# Fitting an antibody to a bacterial copper chaperone

The site on this copper chaperone from Bacteroidota poses a mixed chemical problem. Its strands and loops put nonpolar side chains close to acidic and basic ones, so a binder must cover the greasy parts without stranding charges away from water.

Target: MDALPQKTVLIFKTNIKHHDDVSVVTPLLNQTHGIHQWNVATDDVDKVLRIETFQLQADEIINLINSAGYHCEEFLY

Starting antibody Fv: VH: DVKLVESGGGLVKLGGSLKLSCAASGFAFGWIPMSWVRQTPEKRLELVAVIDPVGYEAYYPDTVKGRFTISRDNAQNTLYLQMSSLKSEDTALYYCARGPISKENGRYYWGQGTTLTVSS VL: DVVMTQTPLSLPVSLGDQASISCRSSQSLVDSKGNNYLHWYLQKPGQSPKLLIYKASNRASGVPDRFSGSGSGTDFTLKISRVEAEDLGVYFCSQTLQKPQTFGGGTKLEIK

Predicted structure:
Amino acid sequence: MDALPQKTVLIFKTNIKHHDDVSVVTPLLNQTHGIHQWNVATDDVDKVLRIETFQLQADEIINLINSAGYHCEEFLY
Amino acid sequence: DVKLVESGGGLVKLGGSLKLSCAASGFAFGWIPMSWVRQTPEKRLELVAVIDPVGYEAYYPDTVKGRFTISRDNAQNTLYLQMSSLKSEDTALYYCARGPISKENGRYYWGQGTTLTVSS
Amino acid sequence: DVVMTQTPLSLPVSLGDQASISCRSSQSLVDSKGNNYLHWYLQKPGQSPKLLIYKASNRASGVPDRFSGSGSGTDFTLKISRVEAEDLGVYFCSQTLQKPQTFGGGTKLEIK
């Protein structure tokens, strides 16, 4: 019990660019346990999806977004 | 369009200090991890610092750890690199980079770079 | 950190020649699905590096088909079938499988 859970920020390139696309992914992201906060920058050149989480891994988010029919790849940093 | 403009480079003596700045525009700066990458006179590229989108965590390779500090001001869309205890091997062209690169396509967005010369 | 080793460091060519550049990594860059996270960049004089090839063999948008990449695991090759003047500059490989991203030492393609 020596450390608190550490919040991490996962960043993804997507093709979520129109408000209709955001409407498709919004309930999926809102329903996902472990997502503390999320945002999509649809006017960004890479349509960045930002996820704050304590324990989710990038592959879990990629699979979720891919299941909705969208491209999702991790920004490595 | 993604635009990154570095400034603050110059000539510094061994053991000296210098702070670099990078003005960013054309993207959601506060949502993106940012990096400093340097290019030596021999043209080698080396990542020297990465900072998360909010500025809580940073990564440094051992060559600069303890001497360099990356920071960001998301209200001003500005990235910084504070350098101290400078050595001759720190002489390089320093790029501000929108990173991370995509794992899948390796794409960077780079500024033009600002030059640091460390003289004896 | 994953060490990336490029050879040669300098590659003098005549225009129209084929050029071949090698990149070797200290660790495998292939994932469990067979994808190779090795990328190639060209830095023309006075410019920042630009992506040429991603995931070992895929050309980035706008890259001419005289550029091709091959290899898997730890050994990768970039080939230019007929070198043109606009191809001159420094070529880098880079890996994105393991954090942090690391770069090869660069290969300067120059006229004989």

Every structure here is computed, and every effect on binding is a prediction rather than a measurement. Numbering runs sequentially along each chain, with no antibody scheme applied. Residues without a heavy-chain or light-chain label belong to the target. Each trial alters the template, the best design so far. The first template has no position on the target that the model trusts.

## 1. Heavy-chain 33 and 98

Heavy-chain proline 33 (CDR-H1) changes to leucine and arginine 98 (CDR-H3) to lysine; neither has known contacts. The variant is inferior by the score. It remains unplaced, so no contact explains the decline.

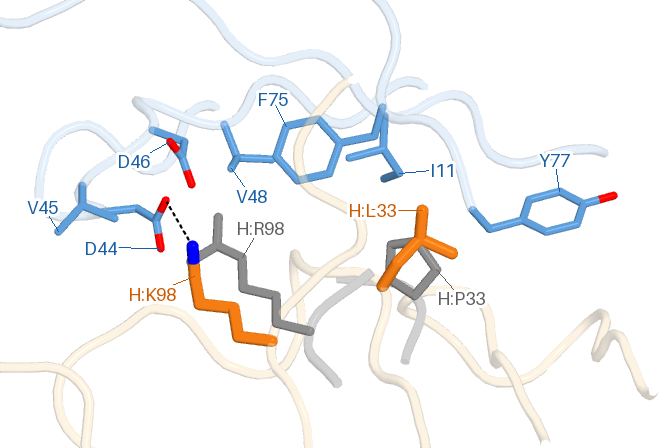
Heavy-chain proline 33 to leucine and arginine 98 to lysine, with target Ile11, Asp44 and Tyr77 (old side chains gray, new orange, target blue). Throughout, dashed lines are the polar contacts of just the one model drawn; the text goes by what most predictions agree on, which may be fewer bonds.

## 2. Heavy-chain 32 and 109

Heavy-chain isoleucine 32 (CDR-H1) changes to tryptophan and tyrosine 109 (CDR-H3) to arginine, again without known partners. By the model, this design is less likely to bind. With no reliable placement, the cause stays unknown.

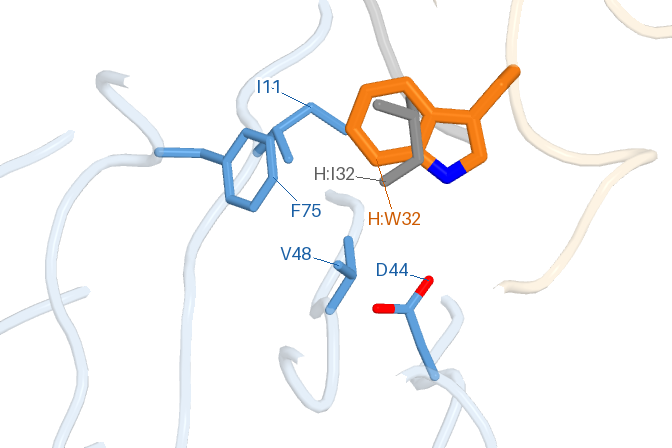
Heavy-chain isoleucine 32 to tryptophan, with target Ile11, Asp44, Val48 and Phe75.

## 3. Heavy-chain 109

Heavy-chain tyrosine 109 to phenylalanine removes a hydroxyl from a residue with no established contacts. The score is about level. Placement is still uncertain, and the template stands.

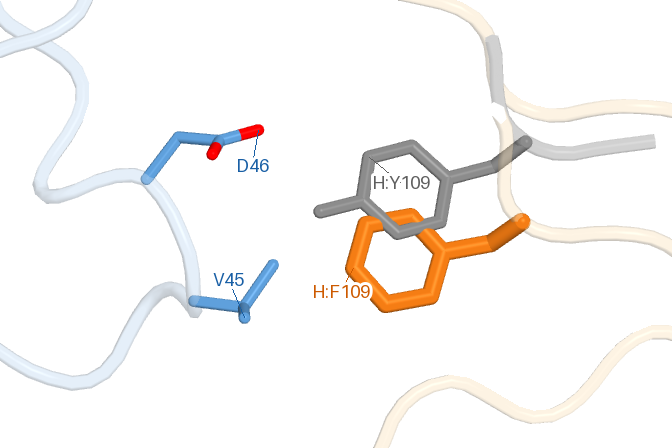
Heavy-chain tyrosine 109 to phenylalanine, with target Val45 and Asp46.

## 4. Heavy-chain 101

Heavy-chain isoleucine 101 (CDR-H3), also without a known partner, changes to proline. Expected binding is roughly unchanged. Constraining the backbone here does not settle the complex, and the change is dropped.

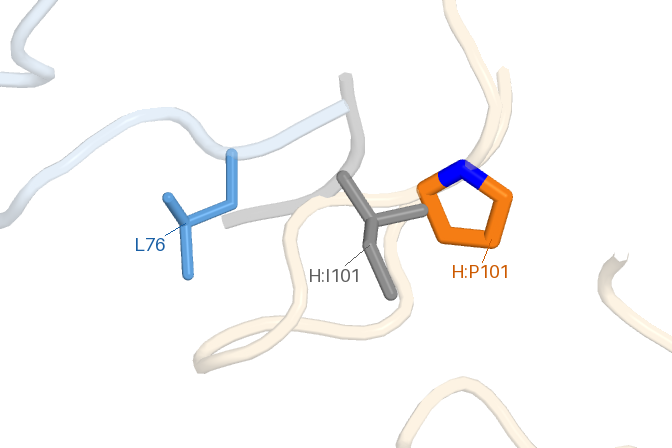
Heavy-chain isoleucine 101 to proline, with target Leu76.

## 5. Heavy-chain 31 and 101

Heavy-chain tryptophan 31 (CDR-H1) changes to tyrosine and isoleucine 101 to phenylalanine, both from the unplaced template. The result is more likely to bind, by the model, and becomes the template.

A defined interface appears. Heavy-chain Tyr31 lies against Asn39, Val40, Ala41 and Val48, while heavy-chain Phe101 grazes Phe75. A tyrosine ring with its polar tip plausibly suits that partly polar patch, though the two changes share the credit.

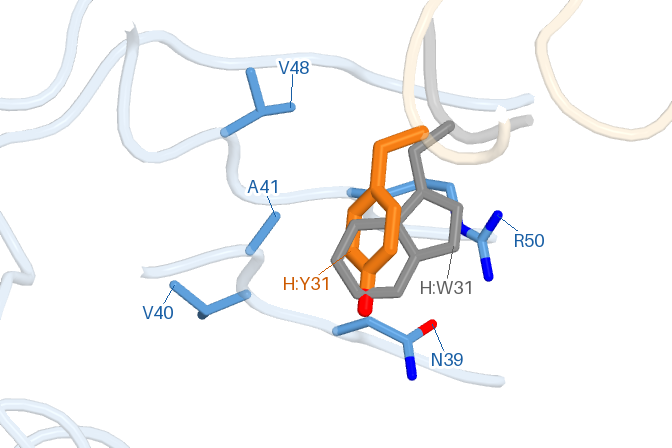
Heavy-chain tryptophan 31 to tyrosine, with target Asn39, Val40, Ala41 and Val48.

## 6. Heavy-chain 101

Heavy-chain phenylalanine 101, in light contact with Phe75, changes to proline. This is expected to be a weaker binder. The model can no longer place the antibody reliably. Since only this residue differs, its ring probably contributes more than its faint contact suggests.

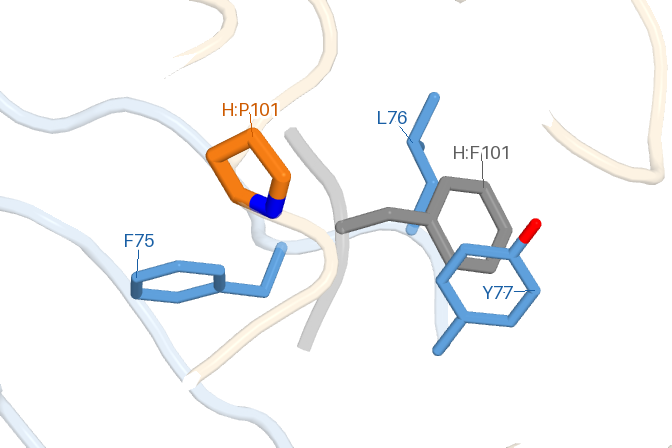
Heavy-chain phenylalanine 101 to proline, with target Phe75, Leu76 and Tyr77.

## 7. Heavy-chain 99 and light-chain 99

Heavy-chain glycine 99 (CDR-H3), which brushes Leu76, changes to proline. Light-chain lysine 99 (CDR-L3), resting on Tyr77, changes to arginine. The pair is superior by the score and is carried forward.

The arginine still rests on Tyr77, and the proline has no consistent partner. Heavy-chain Asp52 moves from Tyr77 to Val9, heavy-chain Tyr56 reaches Thr8, and heavy-chain Ser102 forms a backbone hydrogen bond with Leu76. Heavy-chain Ala28 leaves Asp44. A stiffer loop or arginine's flat charged group against the ring could be responsible.

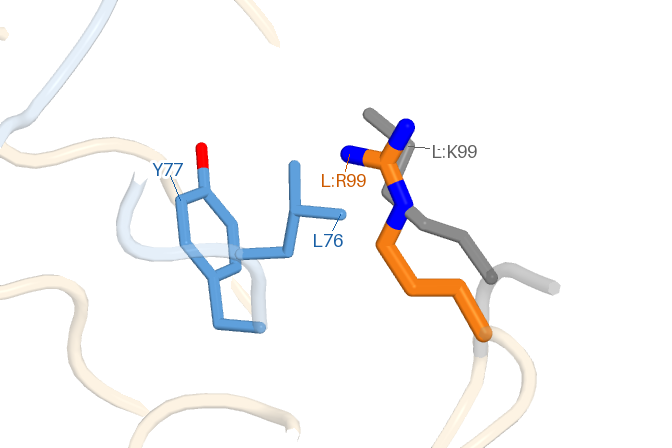
Light-chain lysine 99 to arginine, with target Leu76 and Tyr77.

## 8. Heavy-chain 31 and 101

Heavy-chain tyrosine 31 changes to tryptophan and phenylalanine 101 to isoleucine. The tyrosine covers Asn39, Val40, Ala41, Val48 and Arg50; the phenylalanine meets Ile11 and Phe75. By the model, the variant is far less likely to bind. The defined interface dissolves, suggesting that it depends on one or both outgoing rings.

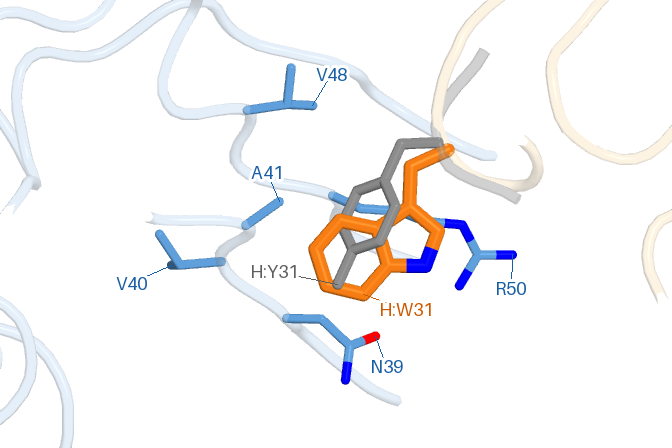
Heavy-chain tyrosine 31 to tryptophan, with target Asn39, Val40, Ala41, Val48 and Arg50.

## 9. Heavy-chain 108

Heavy-chain tyrosine 108 (CDR-H3), which has no persistent target contact, changes to glycine. The design is expected to be a much stronger binder and takes over as template.

The glycine has no steady partner either, but its loop's contacts shift. Heavy-chain Pro99 settles against Phe75 and Tyr77, and heavy-chain Ser102 trades Leu76 for a hydrogen bond to Asp46. Heavy-chain Tyr56 leaves Thr8. The effect seems indirect: less bulk or more backbone freedom may let CDR-H3 sit better.

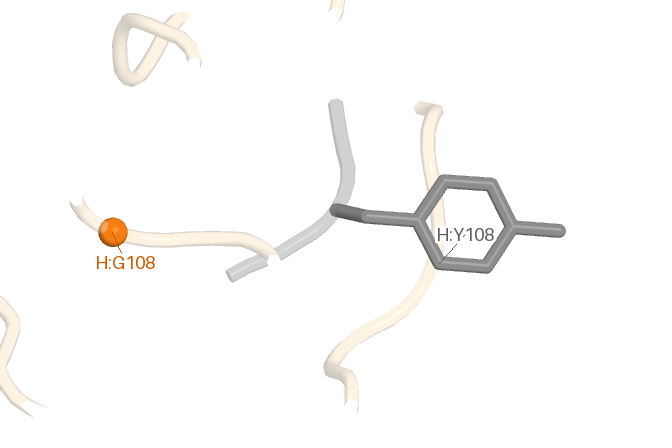
Heavy-chain tyrosine 108 to glycine, with the old binder overlaid on the new pose and no target residue close enough to draw.

## 10. Heavy-chain 33 and 101

Heavy-chain proline 33, against Ile11 and Tyr77, changes to alanine. Heavy-chain phenylalanine 101, against Lys13 and Phe75, changes to isoleucine. The combination is far inferior by the score.

Alanine keeps only Tyr77, isoleucine keeps only Phe75, and heavy-chain Pro99 loses both aromatic partners. New contacts, including a salt bridge from heavy-chain Glu104 to Lys13, do not compensate. The smaller side chains probably leave the nonpolar surface poorly covered.

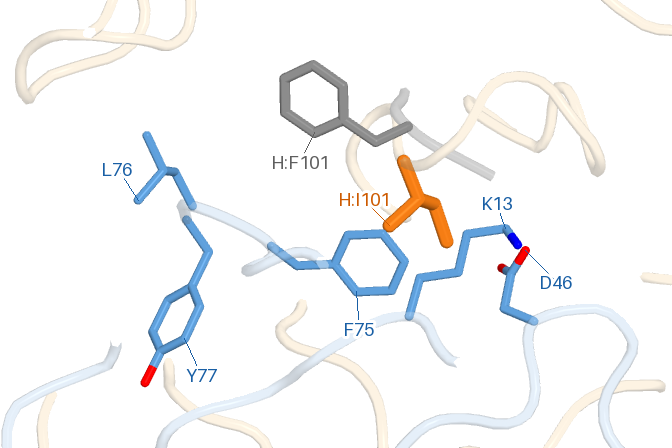
Heavy-chain phenylalanine 101 to isoleucine, with target Lys13, Asp46 and Phe75.

## 11. Heavy-chain 31 and 101

Heavy-chain tyrosine 31, on its patch around Ala41, changes to histidine. Heavy-chain phenylalanine 101, touching Lys13 and Phe75, changes to tyrosine. A weaker binder is expected.

Histidine hydrogen-bonds to Asn39 but loses Val40. The new tyrosine keeps the old partners, adds Glu73 and hydrogen-bonds to the Glu74 backbone. Such bonds must repay the cost of displacing water, and here they may not, though neither change is isolated.

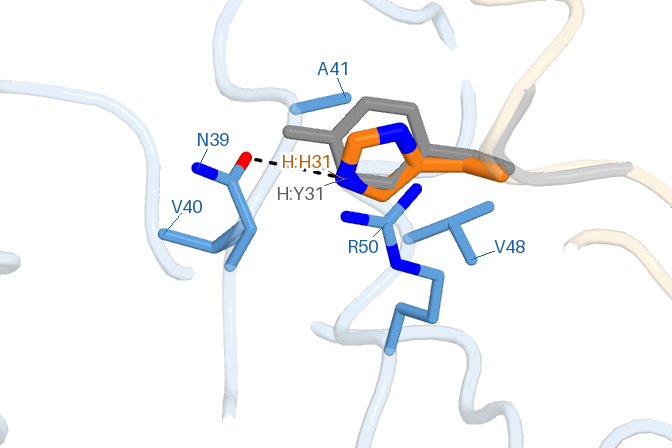
Heavy-chain tyrosine 31 to histidine, with target Asn39, Val40 and Arg50.

## 12. Heavy-chain 31 and 101

Heavy-chain tyrosine 31 to tryptophan and phenylalanine 101 to isoleucine are now applied to the template carrying heavy-chain Gly108. The outgoing residues have the same partners as in trial 11. The variant is much less likely to bind, by the model.

It stays placed, but tryptophan misses Val40 and Arg50, isoleucine misses Lys13, and heavy-chain Pro99 leaves Phe75. A new salt bridge from heavy-chain Arg98 to Asp44 does not rescue it. Shape seems to matter more than hydrophobicity alone.

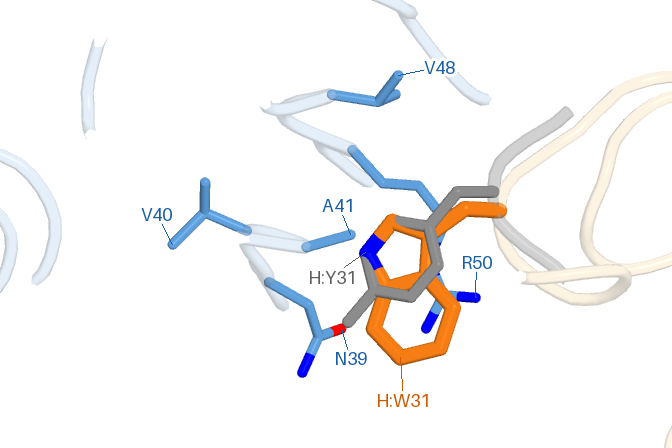
Heavy-chain tyrosine 31 to tryptophan, with target Val40, Ala41, Val48 and Arg50.

## 13. Light-chain 31

Light-chain aspartate 31 (CDR-L1), without a steady target partner, changes to arginine. This design is superior by the score and becomes the template.

The arginine forms a salt bridge with Glu74 and lies along Leu76. Light-chain Arg99 regains contact with Tyr77, while light-chain Lys33 loses its salt bridge to Asp59. The long, positive side chain likely suits an acid with a nonpolar neighbor.

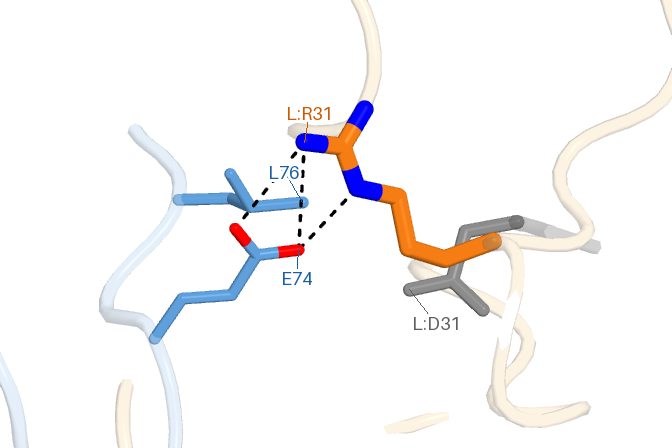
Light-chain aspartate 31 to arginine, with target Glu74 and Leu76.

## 14. Heavy-chain 31 and light-chain 97

Heavy-chain tyrosine 31, spanning its usual patch, changes to leucine. Light-chain leucine 97 (CDR-L3), skimming Leu76, changes to methionine. The result is expected to be a far weaker binder.

Methionine skims Leu76 as before, but the new leucine misses Asn39 and Val40, and heavy-chain Pro99 loses Phe75. The lost ring is the likelier cause, although both changes could contribute.

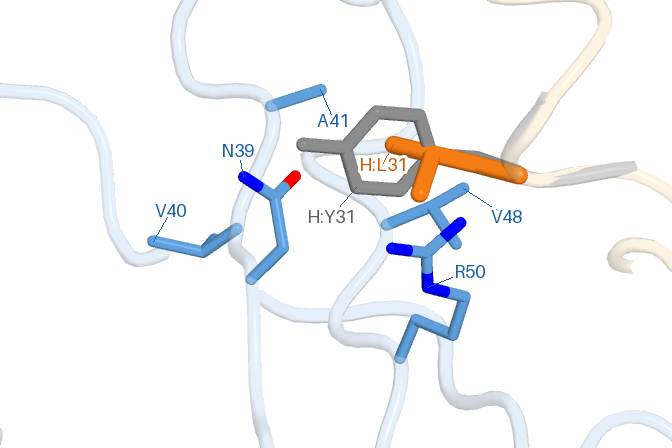
Heavy-chain tyrosine 31 to leucine, with target Asn39, Val40, Ala41 and Val48.

## 15. Heavy-chain 27 and 99

Heavy-chain phenylalanine 27 (CDR-H1), just reaching Asp44, changes to arginine. Heavy-chain proline 99, against Phe75 and Tyr77, changes to valine. By the score, the pair is greatly inferior.

The new arginine touches Asp43, and valine keeps both aromatic partners. Light-chain Thr96 and Arg99 stop packing against Tyr77, though the latter bonds to its backbone. These contacts explain little of so large a drop; either change may disturb its loop's shape.

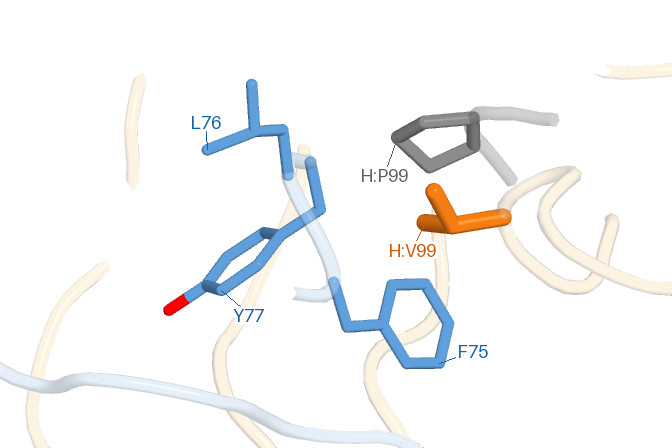
Heavy-chain proline 99 to valine, with target Phe75, Leu76 and Tyr77.

## 16. Heavy-chain 102

Heavy-chain serine 102 (CDR-H3), which touches Lys13 and hydrogen-bonds to Asp46, changes to arginine. The model finds it less likely to bind. Arginine makes a salt bridge with Asp46 but also brings positive charge close to Lys13. That repulsion probably outweighs the attraction.

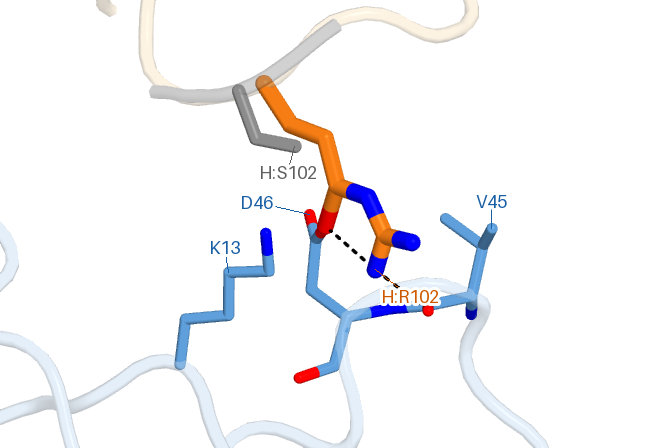
Heavy-chain serine 102 to arginine, with target Lys13, Val45 and Asp46.

## 17. Heavy-chain 100 and light-chain 99

Heavy-chain proline 100 (CDR-H3), grazing Phe75 and Leu76, changes to phenylalanine. Light-chain arginine 99, which contacts and hydrogen-bonds to Tyr77, changes to methionine. A much weaker binder is expected.

Phenylalanine engages Leu76 and Tyr77, methionine finds no steady partner, and the antibody shifts. Heavy-chain Gly30, Val50 and Val54 lose Arg50, Tyr77 and Val9, respectively, despite gains at Asp44 and Glu73. Added bulk, the lost arginine or both may unseat it.

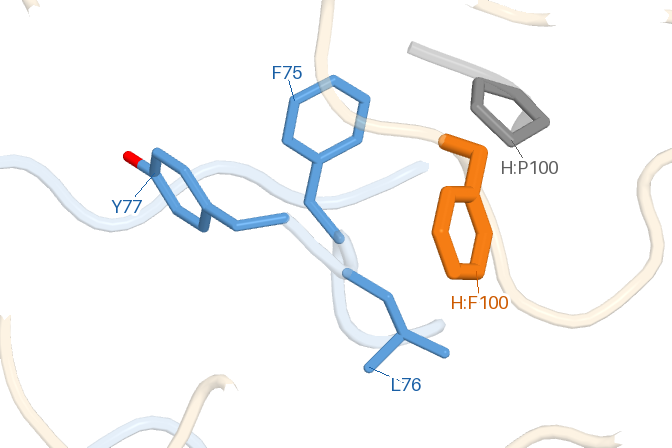
Heavy-chain proline 100 to phenylalanine, with target Phe75, Leu76 and Tyr77.

## 18. Heavy-chain 99 and light-chain 37

Heavy-chain proline 99, against Phe75 and Tyr77, changes to tyrosine. Light-chain tyrosine 37 (CDR-L1), lying on Leu76, changes to asparagine. This variant is inferior by the score.

The new tyrosine keeps only Tyr77, and asparagine scarcely reaches Leu76. Heavy-chain Val50 and light-chain Thr96 also leave Tyr77. New hydrogen bonds to Asp59 and Glu74 apparently cannot replace the close nonpolar fit.

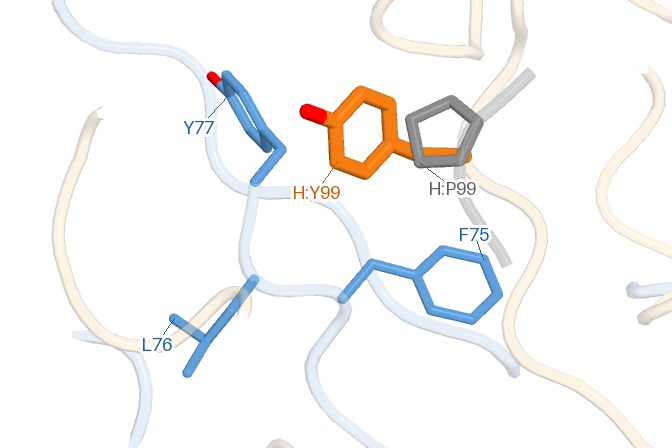
Heavy-chain proline 99 to tyrosine, with target Phe75, Leu76 and Tyr77.

## The resulting design

The best design comes from trial 13. It is far superior to the start by the score, with a confidently predicted interface. It carries heavy-chain Tyr31, Pro99, Phe101 and Gly108, and light-chain Arg31 and Arg99.

Final sequence: VH: DVKLVESGGGLVKLGGSLKLSCAASGFAFGYIPMSWVRQTPEKRLELVAVIDPVGYEAYYPDTVKGRFTISRDNAQNTLYLQMSSLKSEDTALYYCARPPFSKENGRGYWGQGTTLTVSS VL: DVVMTQTPLSLPVSLGDQASISCRSSQSLVRSKGNNYLHWYLQKPGQSPKLLIYKASNRASGVPDRFSGSGSGTDFTLKISRVEAEDLGVYFCSQTLQRPQTFGGGTKLEIK

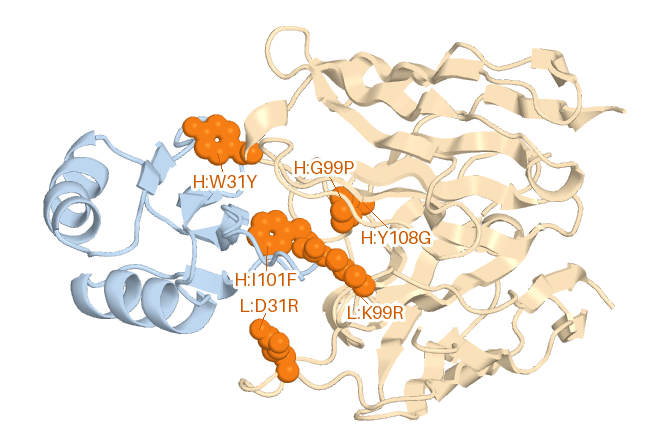
The final complex, target pale blue and binder pale orange, with side chains that differ from the start as orange spheres.

## What this target wants

The predictions favor close nonpolar cover of Phe75, Leu76 and Tyr77. Compact heavy-chain prolines 33 and 99 meet both aromatic rings, heavy-chain Phe101 spans Phe75 and Lys13, light-chain Tyr37 covers Leu76, and light-chain Arg99 holds Tyr77. The patch around Val40, Ala41 and Val48 favors tyrosine at heavy-chain 31, while CDR-H2 covers Val9 and its neighbors. Many of these preferences rest on paired changes and are therefore tentative.

Single changes support phenylalanine over proline at heavy-chain 101, glycine over tyrosine at heavy-chain 108, and arginine at light-chain 31 facing Glu74. At heavy-chain 102, between Lys13 and Asp46, a small, neutral hydrogen bonder is preferred.

The predictions disfavor positive charge beside Lys13, replacing the rings at heavy-chain 31 and 101, and giving up close packing for extra hydrogen bonds or salt bridges.